# A Minibinder on a Pomegranate Methyltransferase Domain, Side Chain by Side Chain

The target is the Methyltransferase type 11 domain-containing protein from Punica granatum.

Target sequence: MTREILESDVYKELETVQNPPLVYPDCKIQQHSEQHSGGRAIRDILDIGCSVGISTRYLAETFPLAKVTGLDLSPYFLSVAQFKGKEDPPRAKPIRWTHANGEETGLPSNSFDLVSISLVLHELPRTATVNMMKESFRLLRPGGTLAIIDQAPNSKVLQLSPVLFTLLKSTEPFLDEYYMINFEETVRETGFVNVTSTLSDARHRTLTATVPF

Starting design, the first parent sequence: MSDEERGKELIKLFLEGTPEEREKAKKEIVELARREAGNKEYADIIDKFLSVMVDASKNITEEEREEWKEIFLEGMEMAFTKGAQKVWEKEQQ

Co-folded model of the target and the binder:
């Protein structure tokens, strides 16, 4: 019975390594925007690939005067996000949930001050990643911020054991492509400036970048 | 054989092999963790986890087999993350 595995002492010990990459790096994003936005406040936020809305709710809490939109390709995840949101205290600006493709959203150009992509890109082929960067660039106003929060391709710890890394890759078919992407270079080639990247833990980093004026 | 091909072979052997093959794959995975990561605690946790997985495999139904495979992959990801965190902590000191 698989329940015996999940309740075992060793499995519970393994679960303790679920570190908080779920802790959204709001300070990093705010600092980047303060340095590079030319004084523009973050008032319009898009969370691409929002799933059931965990990161989206962090964004709404961090920026309570902002209009926050959670966008996902799965209508089922969005239904869960909306249902869970009924348990939240009332917000001055309710979160909007939008069913769309993050590569081609259909949303108007120059409509957002912050686009966040959290724990999505490692699941996607390289072409989808590039398309989402281009779409993010279109969606952001000049001086707007792109934030990517995801596995760090250049983390030395993920490269220490190629055989064991292959075991990890068996559930994520695009992980090889993901780790081959030079994200900083690709983001700059899309048109972003002020590209910075900081490790958040052993496996994750936050990349922030600016649409030039 | 490349490291990538070796990793795929071990996964296939553990998930789809006979009980004897599964036990052999477990031992190889644990030895690789010990050698490549250089961390006894990491290898010991993988050994304990895979031992629980092997024991459970003796009594799972066909309906449970896909869930058992998913638990293996999830547990190995968590074990890899734990090893990575220990290297990260050492580098920060």

Every structure and every effect described here was computed, the effects from scores of the modelled interface, and nothing was measured in an experiment.

## Helix 1 beside Val163 and Thr166

The first variant carries G7A, a change on helix 1 of the binder. It is expected to enhance affinity, and it becomes the new parent sequence. Gly7 has no side chain and makes only faint contact with the target's Val163, Thr166 and Leu167. Ala7 rests firmly against Val163 and Thr166. The likely reason is that the added methyl group gives this nonpolar patch something to touch. Nearby, the binder's Ile11 also reaches Thr166, and Glu36 gains a hydrogen bond to the backbone of Val163.

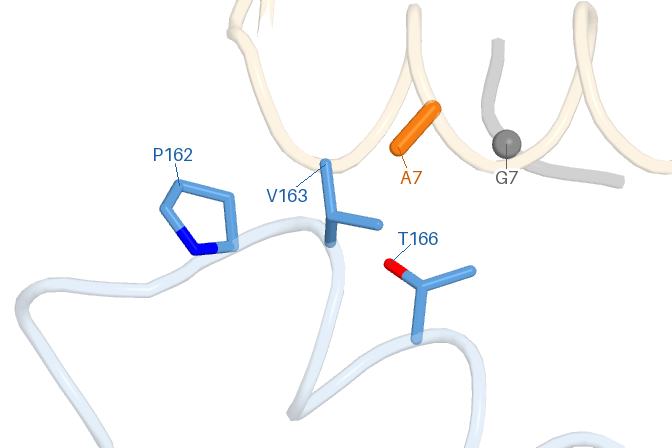
G7A on the binder, with the old side chain in gray, the new one in orange and the target's Pro162, Val163 and Thr166 in blue. Only one of the repeated predictions is pictured each time, with dashes for its possible hydrogen bonds; some don't hold up in repeat predictions, and the text doesn't count them.

## Helix 2 at the Ser161 turn

The next variant changes one residue on helix 2, E36R. The calculation strongly disfavors it, so the parent sequence stays. Glu36 hydrogen-bonds to the target's Ser161 and to the backbone of Val163, and lies against Pro162. With Arg36 the model gives no reliable placement, so its new contacts cannot be read. A reasonable inference is that the longer, positively charged side chain cannot take over glutamate's hydrogen bonds in this parent.

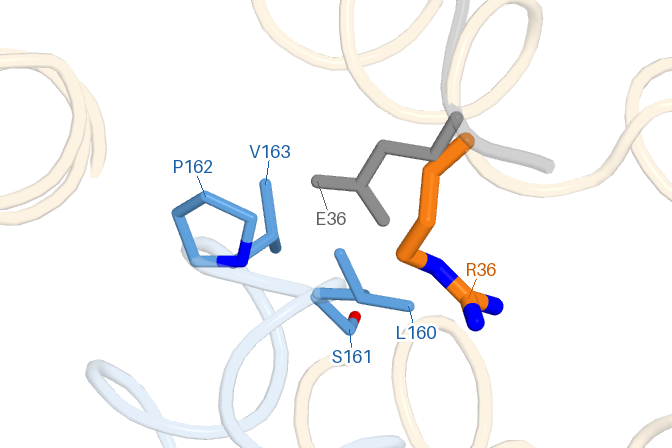
E36R laid onto the parent pose, near the target's Leu160, Ser161, Pro162 and Val163.

E4D/F49A/E67M changes helices 1, 3 and 4 together. It is expected to be a much weaker binder and is not kept. In the parent sequence, Glu4 forms a salt bridge with the target's Lys169 and touches Phe165, Phe49 sits against Tyr11 and Leu14, and Glu67 hydrogen-bonds to Thr2. The variant has no dependable pose, so the loss cannot be assigned to one change. Trimming Phe49 to alanine does remove a large aromatic surface, which may contribute.

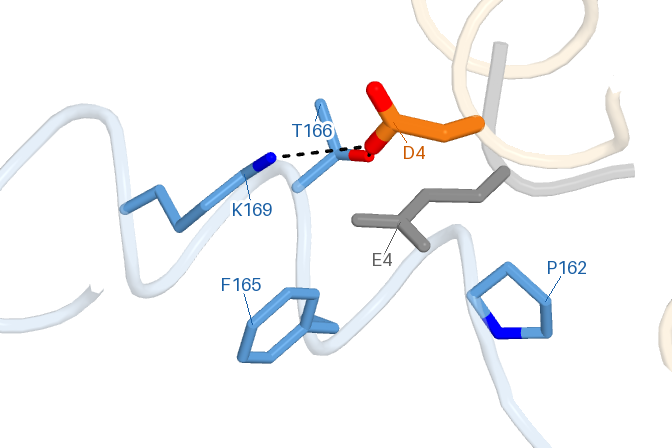
E4D on helix 1, with the target's Pro162, Phe165, Thr166 and Lys169.

In E4V/E36D/V52M, position 36 changes again, alongside one residue on helix 1 and one on helix 3. Affinity is predicted to fall, and the parent sequence stands. Val4 gives up the salt bridge with Lys169; it touches Pro162 instead, and its backbone hydrogen-bonds to Thr166. Asp36 keeps the hydrogen bond to Ser161 but loses Pro162, Val163 and the bond to the Val163 backbone, plausibly because aspartate is one carbon shorter. Met52 still covers Ile5 and Val10 and adds Ser8. The three effects cannot be separated.

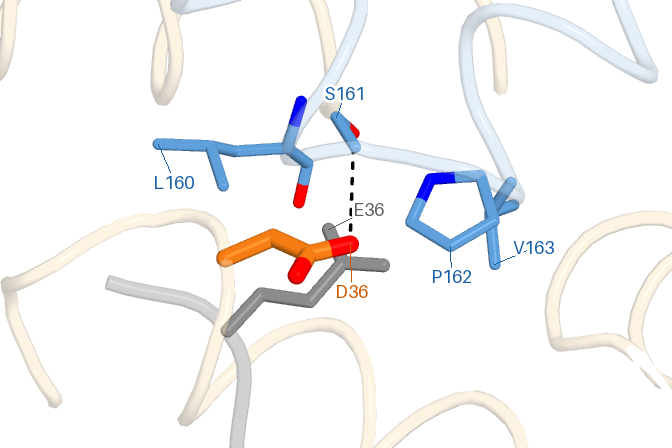
E36D on helix 2, with the target's Leu160, Ser161, Pro162 and Val163.

E36L tests a nonpolar side chain at the same position, on its own. The result is a predicted loss, and the change is dropped. Leucine is about as bulky as glutamate but cannot hydrogen-bond through its side chain, so the links to Ser161 and the Val163 backbone have no replacement. That probably matters more than any added greasiness, although the variant's own pose is too uncertain to show where Leu36 goes.

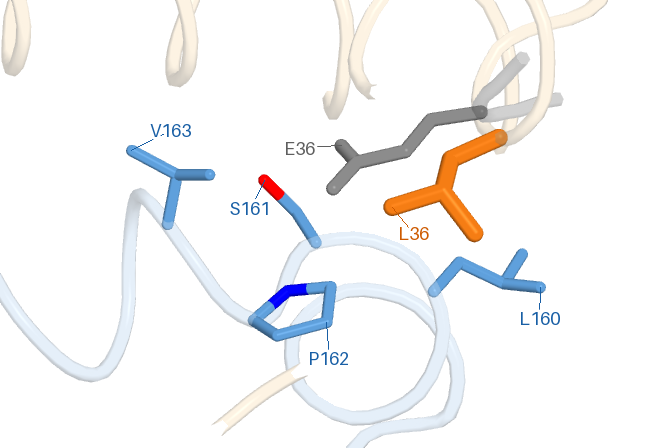
E36L on helix 2, with the target's Leu160, Ser161, Pro162 and Val163.

E36I/E64G/T81D pairs another nonpolar residue at position 36 with two changes on helix 4. It is strongly disfavored by the calculation, and the parent sequence is unchanged. Three polar contacts are at stake: Glu36 with Ser161 and Val163, Glu64 with the backbone of the target's Met1, and Thr81 with Arg203. No trustworthy pose shows what replaces them. Ile36, like leucine, has no hydrogen-bonding side chain, but its share of this large loss is unknown.

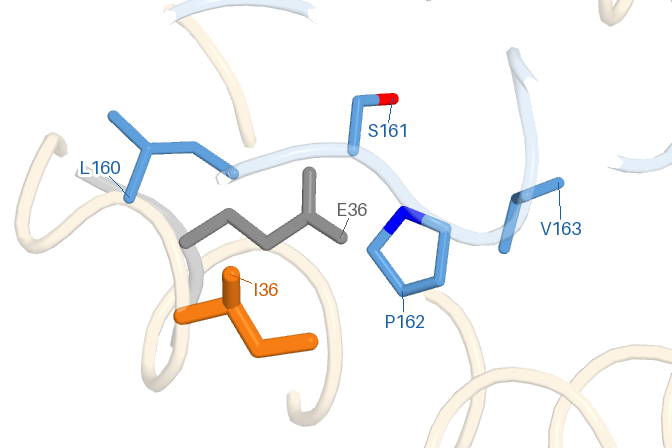
E36I on helix 2, with the target's Leu160, Ser161, Pro162 and Val163.

## Helix 4 over Leu164, and its neighbors

F80V replaces an aromatic residue in the middle of helix 4 with a smaller one. This is expected to be a stronger binder, and it becomes the parent sequence. Phe80 lies on the target's Val163 and Leu164; Val80 touches Phe165, and the whole binder shifts. Lys8 now reaches Leu167, while Ala37 and Tyr42 reach Leu160. In exchange, Glu4 loses its salt bridge with Lys169 and Ala7 leaves Val163. The contact list alone does not explain the gain, but a smaller side chain may let the helices settle into a better position.

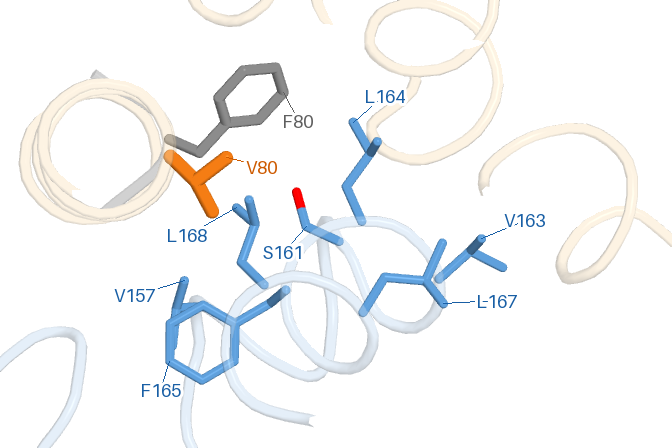
F80V on helix 4, with the target's Val157, Ser161, Val163, Leu164, Phe165, Leu167 and Leu168.

L32F/E36R/E77D brings arginine back to position 36, now in the shifted pose and with two companions. The trio is a predicted gain and is carried forward. Phe32 moves from Leu164 to Pro162 and Val163. Arg36 hydrogen-bonds to the backbone of Gln159 and lies along Leu160 and Pro162. Asp77 keeps the salt bridge with Arg203, gives up the one with Lys169 and touches Leu164, while Glu4 pairs with Lys169 again. Arginine's reach probably suits this pose, since it finds a partner that glutamate did not use. No single change can claim the credit.

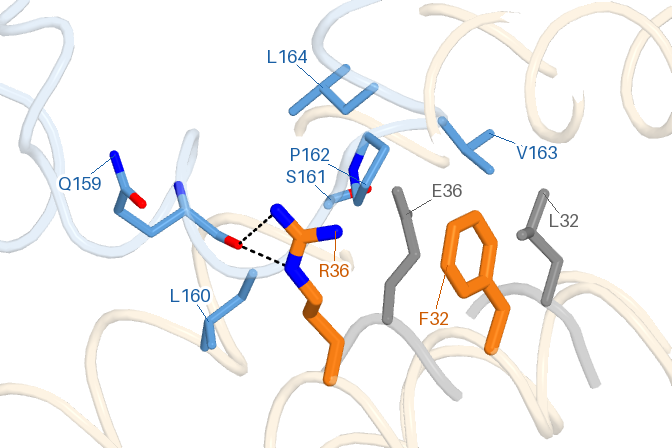
E36R and L32F on helix 2, with the target's Gln159, Leu160, Ser161, Pro162, Val163 and Leu164.

K8R/R36E/A37S returns glutamate to position 36 and alters two neighbors. It is expected to bind far more weakly and is rejected. Arg8 only grazes Thr166, where Lys8 made firm contact. Glu36 loses the hydrogen bond to Gln159 and the contact with Pro162, keeping just a slight touch on Leu160. Ser37 still rests on Leu160. Glutamate's shorter reach may be part of the problem, but the changes were made together. A new hydrogen bond from the binder's Lys82 to the backbone of Glu13 does not make up the difference.

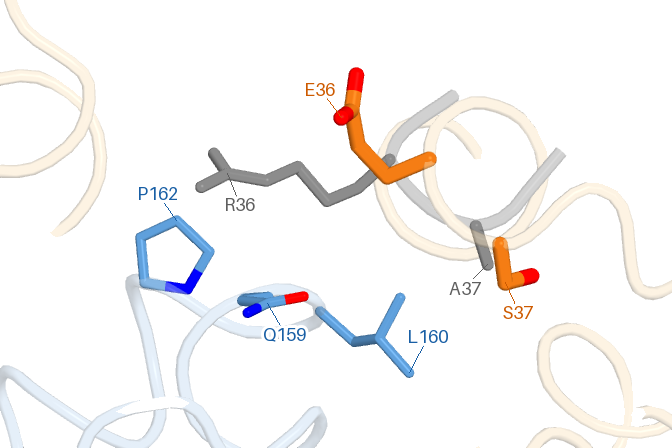
R36E and A37S on helix 2, with the target's Gln159, Leu160 and Pro162.

F32L/R36Q/E74R makes two changes on helix 2 and one on helix 4. Predicted affinity drops, and the parent sequence remains. Leu32 holds Pro162 but loses Val163. Gln36 stays against Leu160 and Pro162 without the hydrogen bond to the Gln159 backbone, as might be expected of a shorter side chain. Arg74 does gain a hydrogen bond to the target's Tyr11, so one new polar contact is evidently not enough to offset the rest.

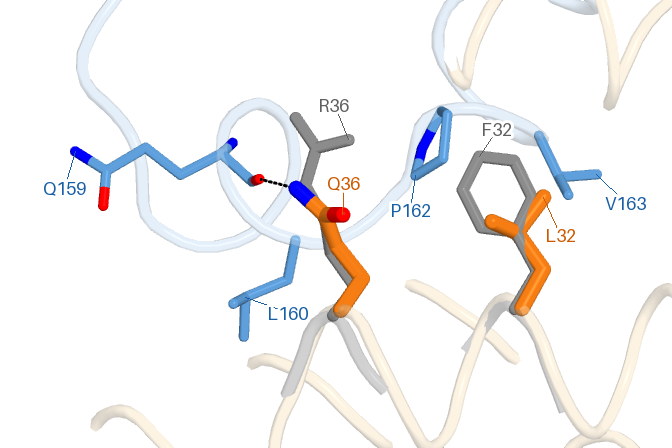
R36Q and F32L on helix 2, with the target's Gln159, Leu160, Pro162 and Val163.

## The far end of helix 4

V87Q is a single change near the end of helix 4. The calculation disfavors it heavily, and it goes no further. Val87 nestles against the target's Leu160 and the side chain of Lys156; Gln87 keeps only a weak touch on Lys156. Because this change stands alone, the loss belongs to it. The probable cause is polarity: glutamine is a poor match for leucine. New contacts elsewhere, from Val52 to Ser8 and Thr81 to Arg203, do not rescue the variant.

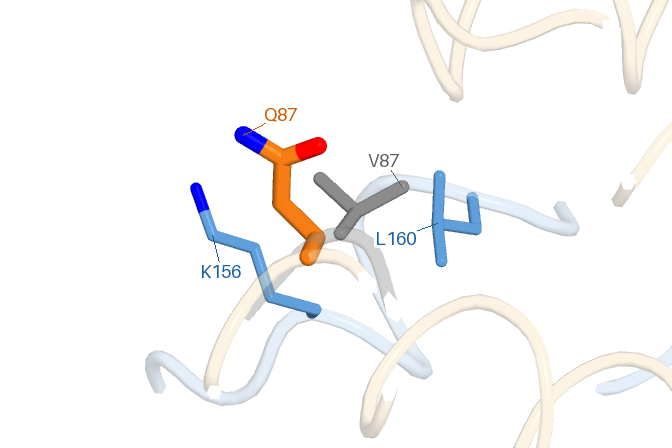
V87Q on helix 4, with the target's Lys156 and Leu160.

E4V/F32L/Q85E combines changes on helices 1, 2 and 4. A large predicted loss follows, and the parent sequence is retained. Before the changes, Glu4 pairs with Lys169, Phe32 covers Pro162 and Val163, and Gln85 hydrogen-bonds to the backbone of Ala202. Afterwards the pose is not reliable enough to read. Losing the Glu4 charge would break its salt bridge, but the data do not show how much that, or either other change, costs.

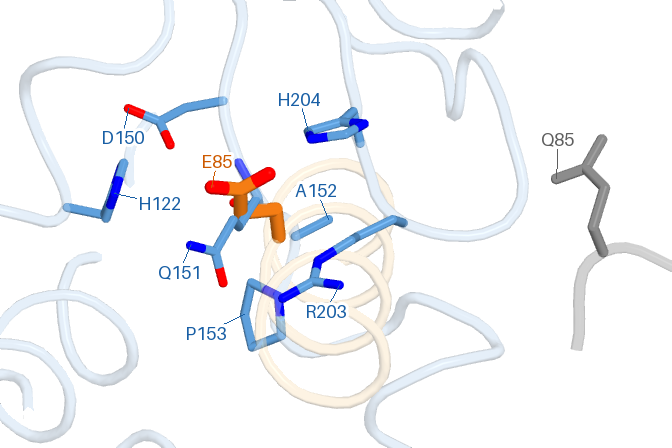
Q85E laid onto the parent pose, with the target's His122, Asp150, Gln151, Ala152, Pro153, Arg203 and His204.

## Back to position 80 and the helix 3 face

V80I adds a single carbon at position 80. It is expected to reduce affinity and is set aside. Ile80 keeps Ser161 and Leu164 and gains Val163, but leaves Val157. The binder's Tyr42 also loses its hydrogen bond to the backbone of Leu160. Since Phe80 was also less favored than valine, extra bulk seems unwelcome here, even when it brings contacts of its own.

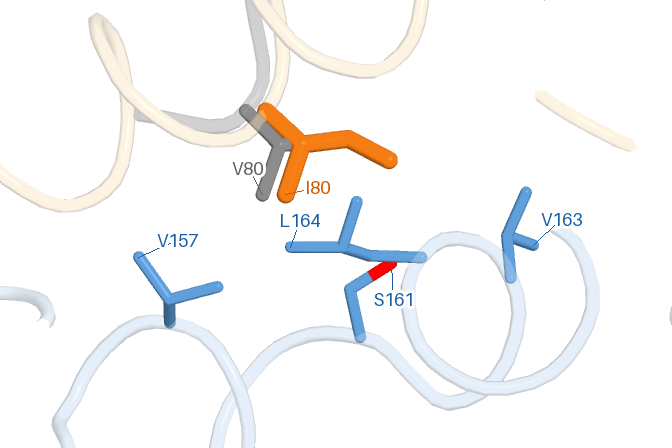
V80I on helix 4, with the target's Val157, Ser161, Val163 and Leu164.

F49L/W68L/A79F reshuffles nonpolar residues on helices 3 and 4. It is predicted to be a far weaker binder, so the parent sequence stays. Phe49 lies on Tyr11 and Leu14, Ala79 also meets Leu14, and Trp68 barely reaches Thr2 and Ile5. The variant yields no dependable pose. One plausible strain is the large phenylalanine replacing alanine at position 79, close to the target, but the changes were not tested separately.

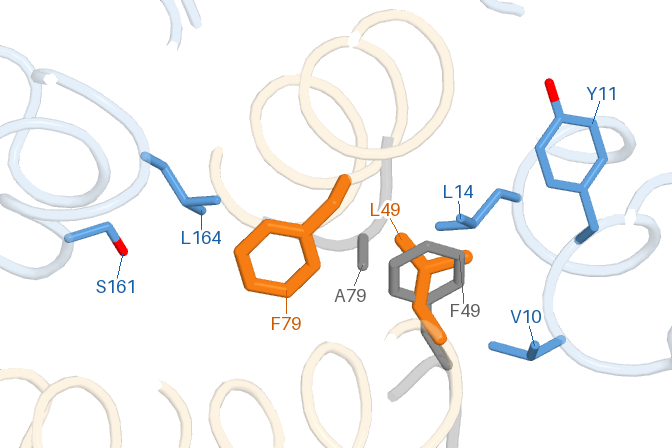
F49L and A79F, with the target's Val10, Tyr11, Leu14, Ser161 and Leu164.

A37I/I45Y/M53Q changes one residue on helix 2 and two on helix 3. The outcome is a large predicted loss, and nothing is carried forward. Ile37 and Gln53 touch the same target residues as before, Leu160 and Ile5, and Tyr45 gains a hydrogen bond to Glu13. Yet Tyr42 loses Leu160 entirely and Arg36 loses Pro162. Setting a polar glutamine against Ile5 may also cost something, though its share cannot be isolated.

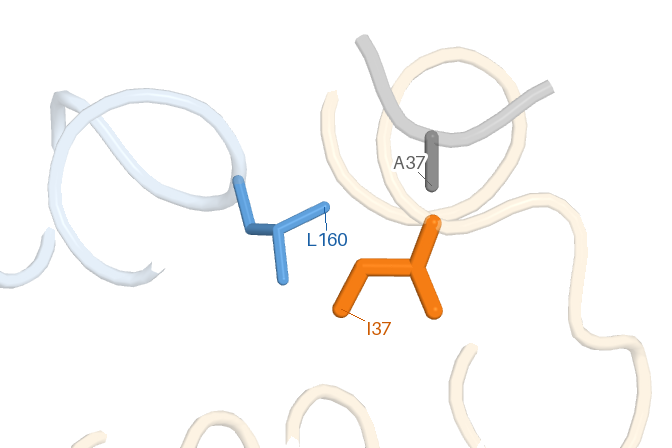
A37I on helix 2, with the target's Leu160.

## Position 8 and the Glu13 side

K8L/K48A/E64D shortens or neutralizes three charged side chains, on helices 1, 3 and 4. It is expected to enhance affinity and becomes the parent sequence. Leu8 rests on Val163, where Lys8 had touched Thr166. Ala48 still meets Val10, and Asp64 swaps Met1 for a light touch on Thr2. Glu4 again loses its salt bridge with Lys169, while Leu73 and Asp77 both gain Leu168. Leucine's nonpolar surface is probably a good match for Val163, but the three changes share the credit.

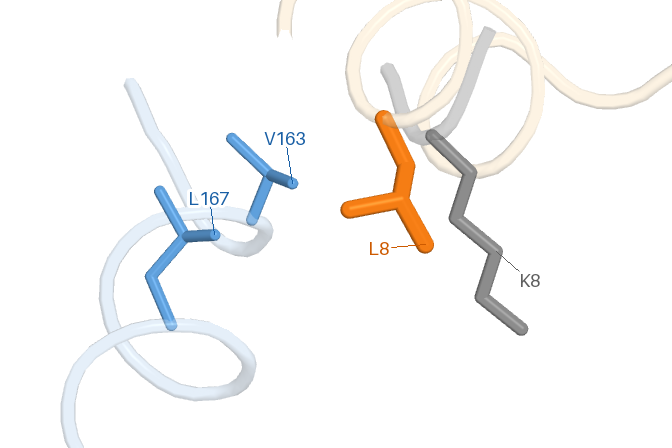
K8L on helix 1, with the parent binder laid onto the new pose and the target's Val163 and Leu167.

F49R/L73F/K82H alters one residue on helix 3 and two on helix 4. The calculation disfavors it by a wide margin, and the parent sequence stays. Arg49 hydrogen-bonds to Gln18 but abandons Tyr11 and Leu14. Phe73 keeps Leu167 and loses Leu168 and Thr171. His82 gives up both the salt bridge and the backbone hydrogen bond to Glu13. A lysine opposite a glutamate is a natural charge pair, so its loss may weigh here, together with the other two changes.

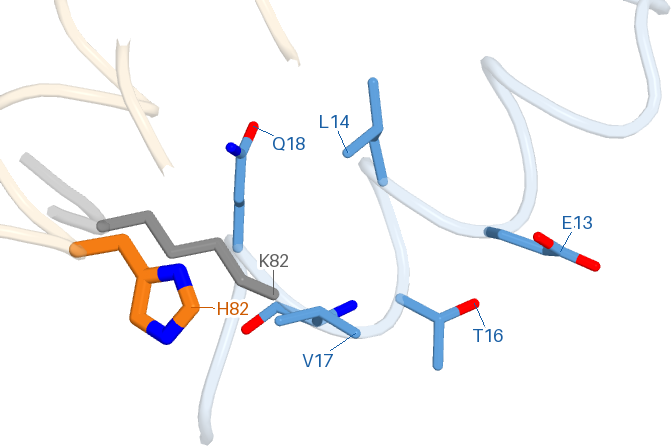
K82H on helix 4, with the target's Glu13, Leu14, Thr16, Val17 and Gln18.

L8M/F49M/E67L swaps in nonpolar side chains on helices 1, 3 and 4. It is expected to be a weaker binder, and the parent sequence holds. Met8 actually gains Thr166 and Leu167 while keeping Val163. Met49, however, drops Tyr11, and Leu67 settles on nothing in the target, where Glu67 had hydrogen-bonded to Thr2. A side chain that cannot form that bond may explain part of the loss, but the variant does not isolate it.

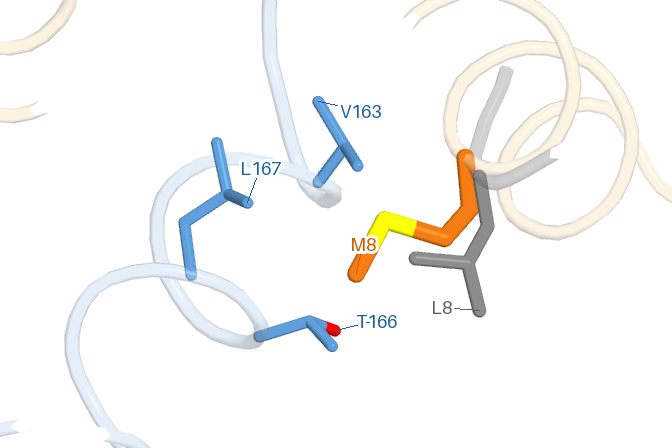
L8M on helix 1, with the target's Val163, Thr166 and Leu167.

## The best design

The best design overall is the K8L/K48A/E64D variant, which also carries G7A, F80V, L32F, E36R and E77D. Compared with the starting design, it shows a large predicted gain.

Best design: MSDEERALELIKLFLEGTPEEREKAKKEIVEFARRRAGNKEYADIIDAFLSVMVDASKNITEEDREEWKEIFLEGMDMAVTKGAQKVWEKEQQ

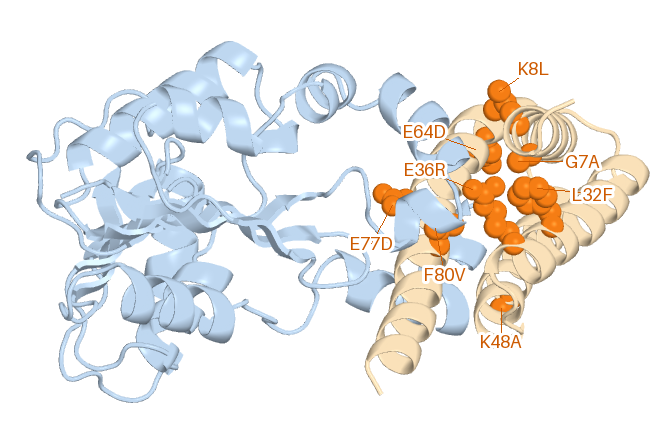
The whole complex, with the target in pale blue, the binder in pale orange and the side chains that differ from the starting design as orange spheres.

## What this target wants from a binder

The predictions favor a binder that lies across two target helices, one near residues 2 to 18 and the other near 156 to 171, and touches the loop at 200 to 203.

Along the second target helix, they favor small or medium nonpolar side chains. Valine at position 80 outranks both phenylalanine and isoleucine in single changes, and valine at 87 outranks glutamine. Alanine at 7 improves on glycine. Leucine at 8 belongs to the best design, but it arrived with two other changes.

Position 36 wants a side chain that can hydrogen-bond, and which one depends on the pose. Glutamate beats arginine and leucine in the early parent; after the shift, arginine is part of a winning trio, and the sets that replace it do worse. A residue rejected once can merit another try when its surroundings change.

Against the first target helix, phenylalanine at 49 covers Tyr11 and Leu14. Every set that replaces it, with alanine, leucine, arginine or methionine, loses ground, though never as a lone change. The same caution applies to Glu67 facing Thr2 and Lys82 facing Glu13, two polar contacts that seem worth keeping. Asp77 and Thr81 both engage Arg203. The salt bridge between Glu4 and Lys169 looks less essential, since the best design lacks it.

What the predictions advise against is extra bulk at position 80, a polar side chain at 87, and trading a well-placed hydrogen bond for a greasy side chain at 36.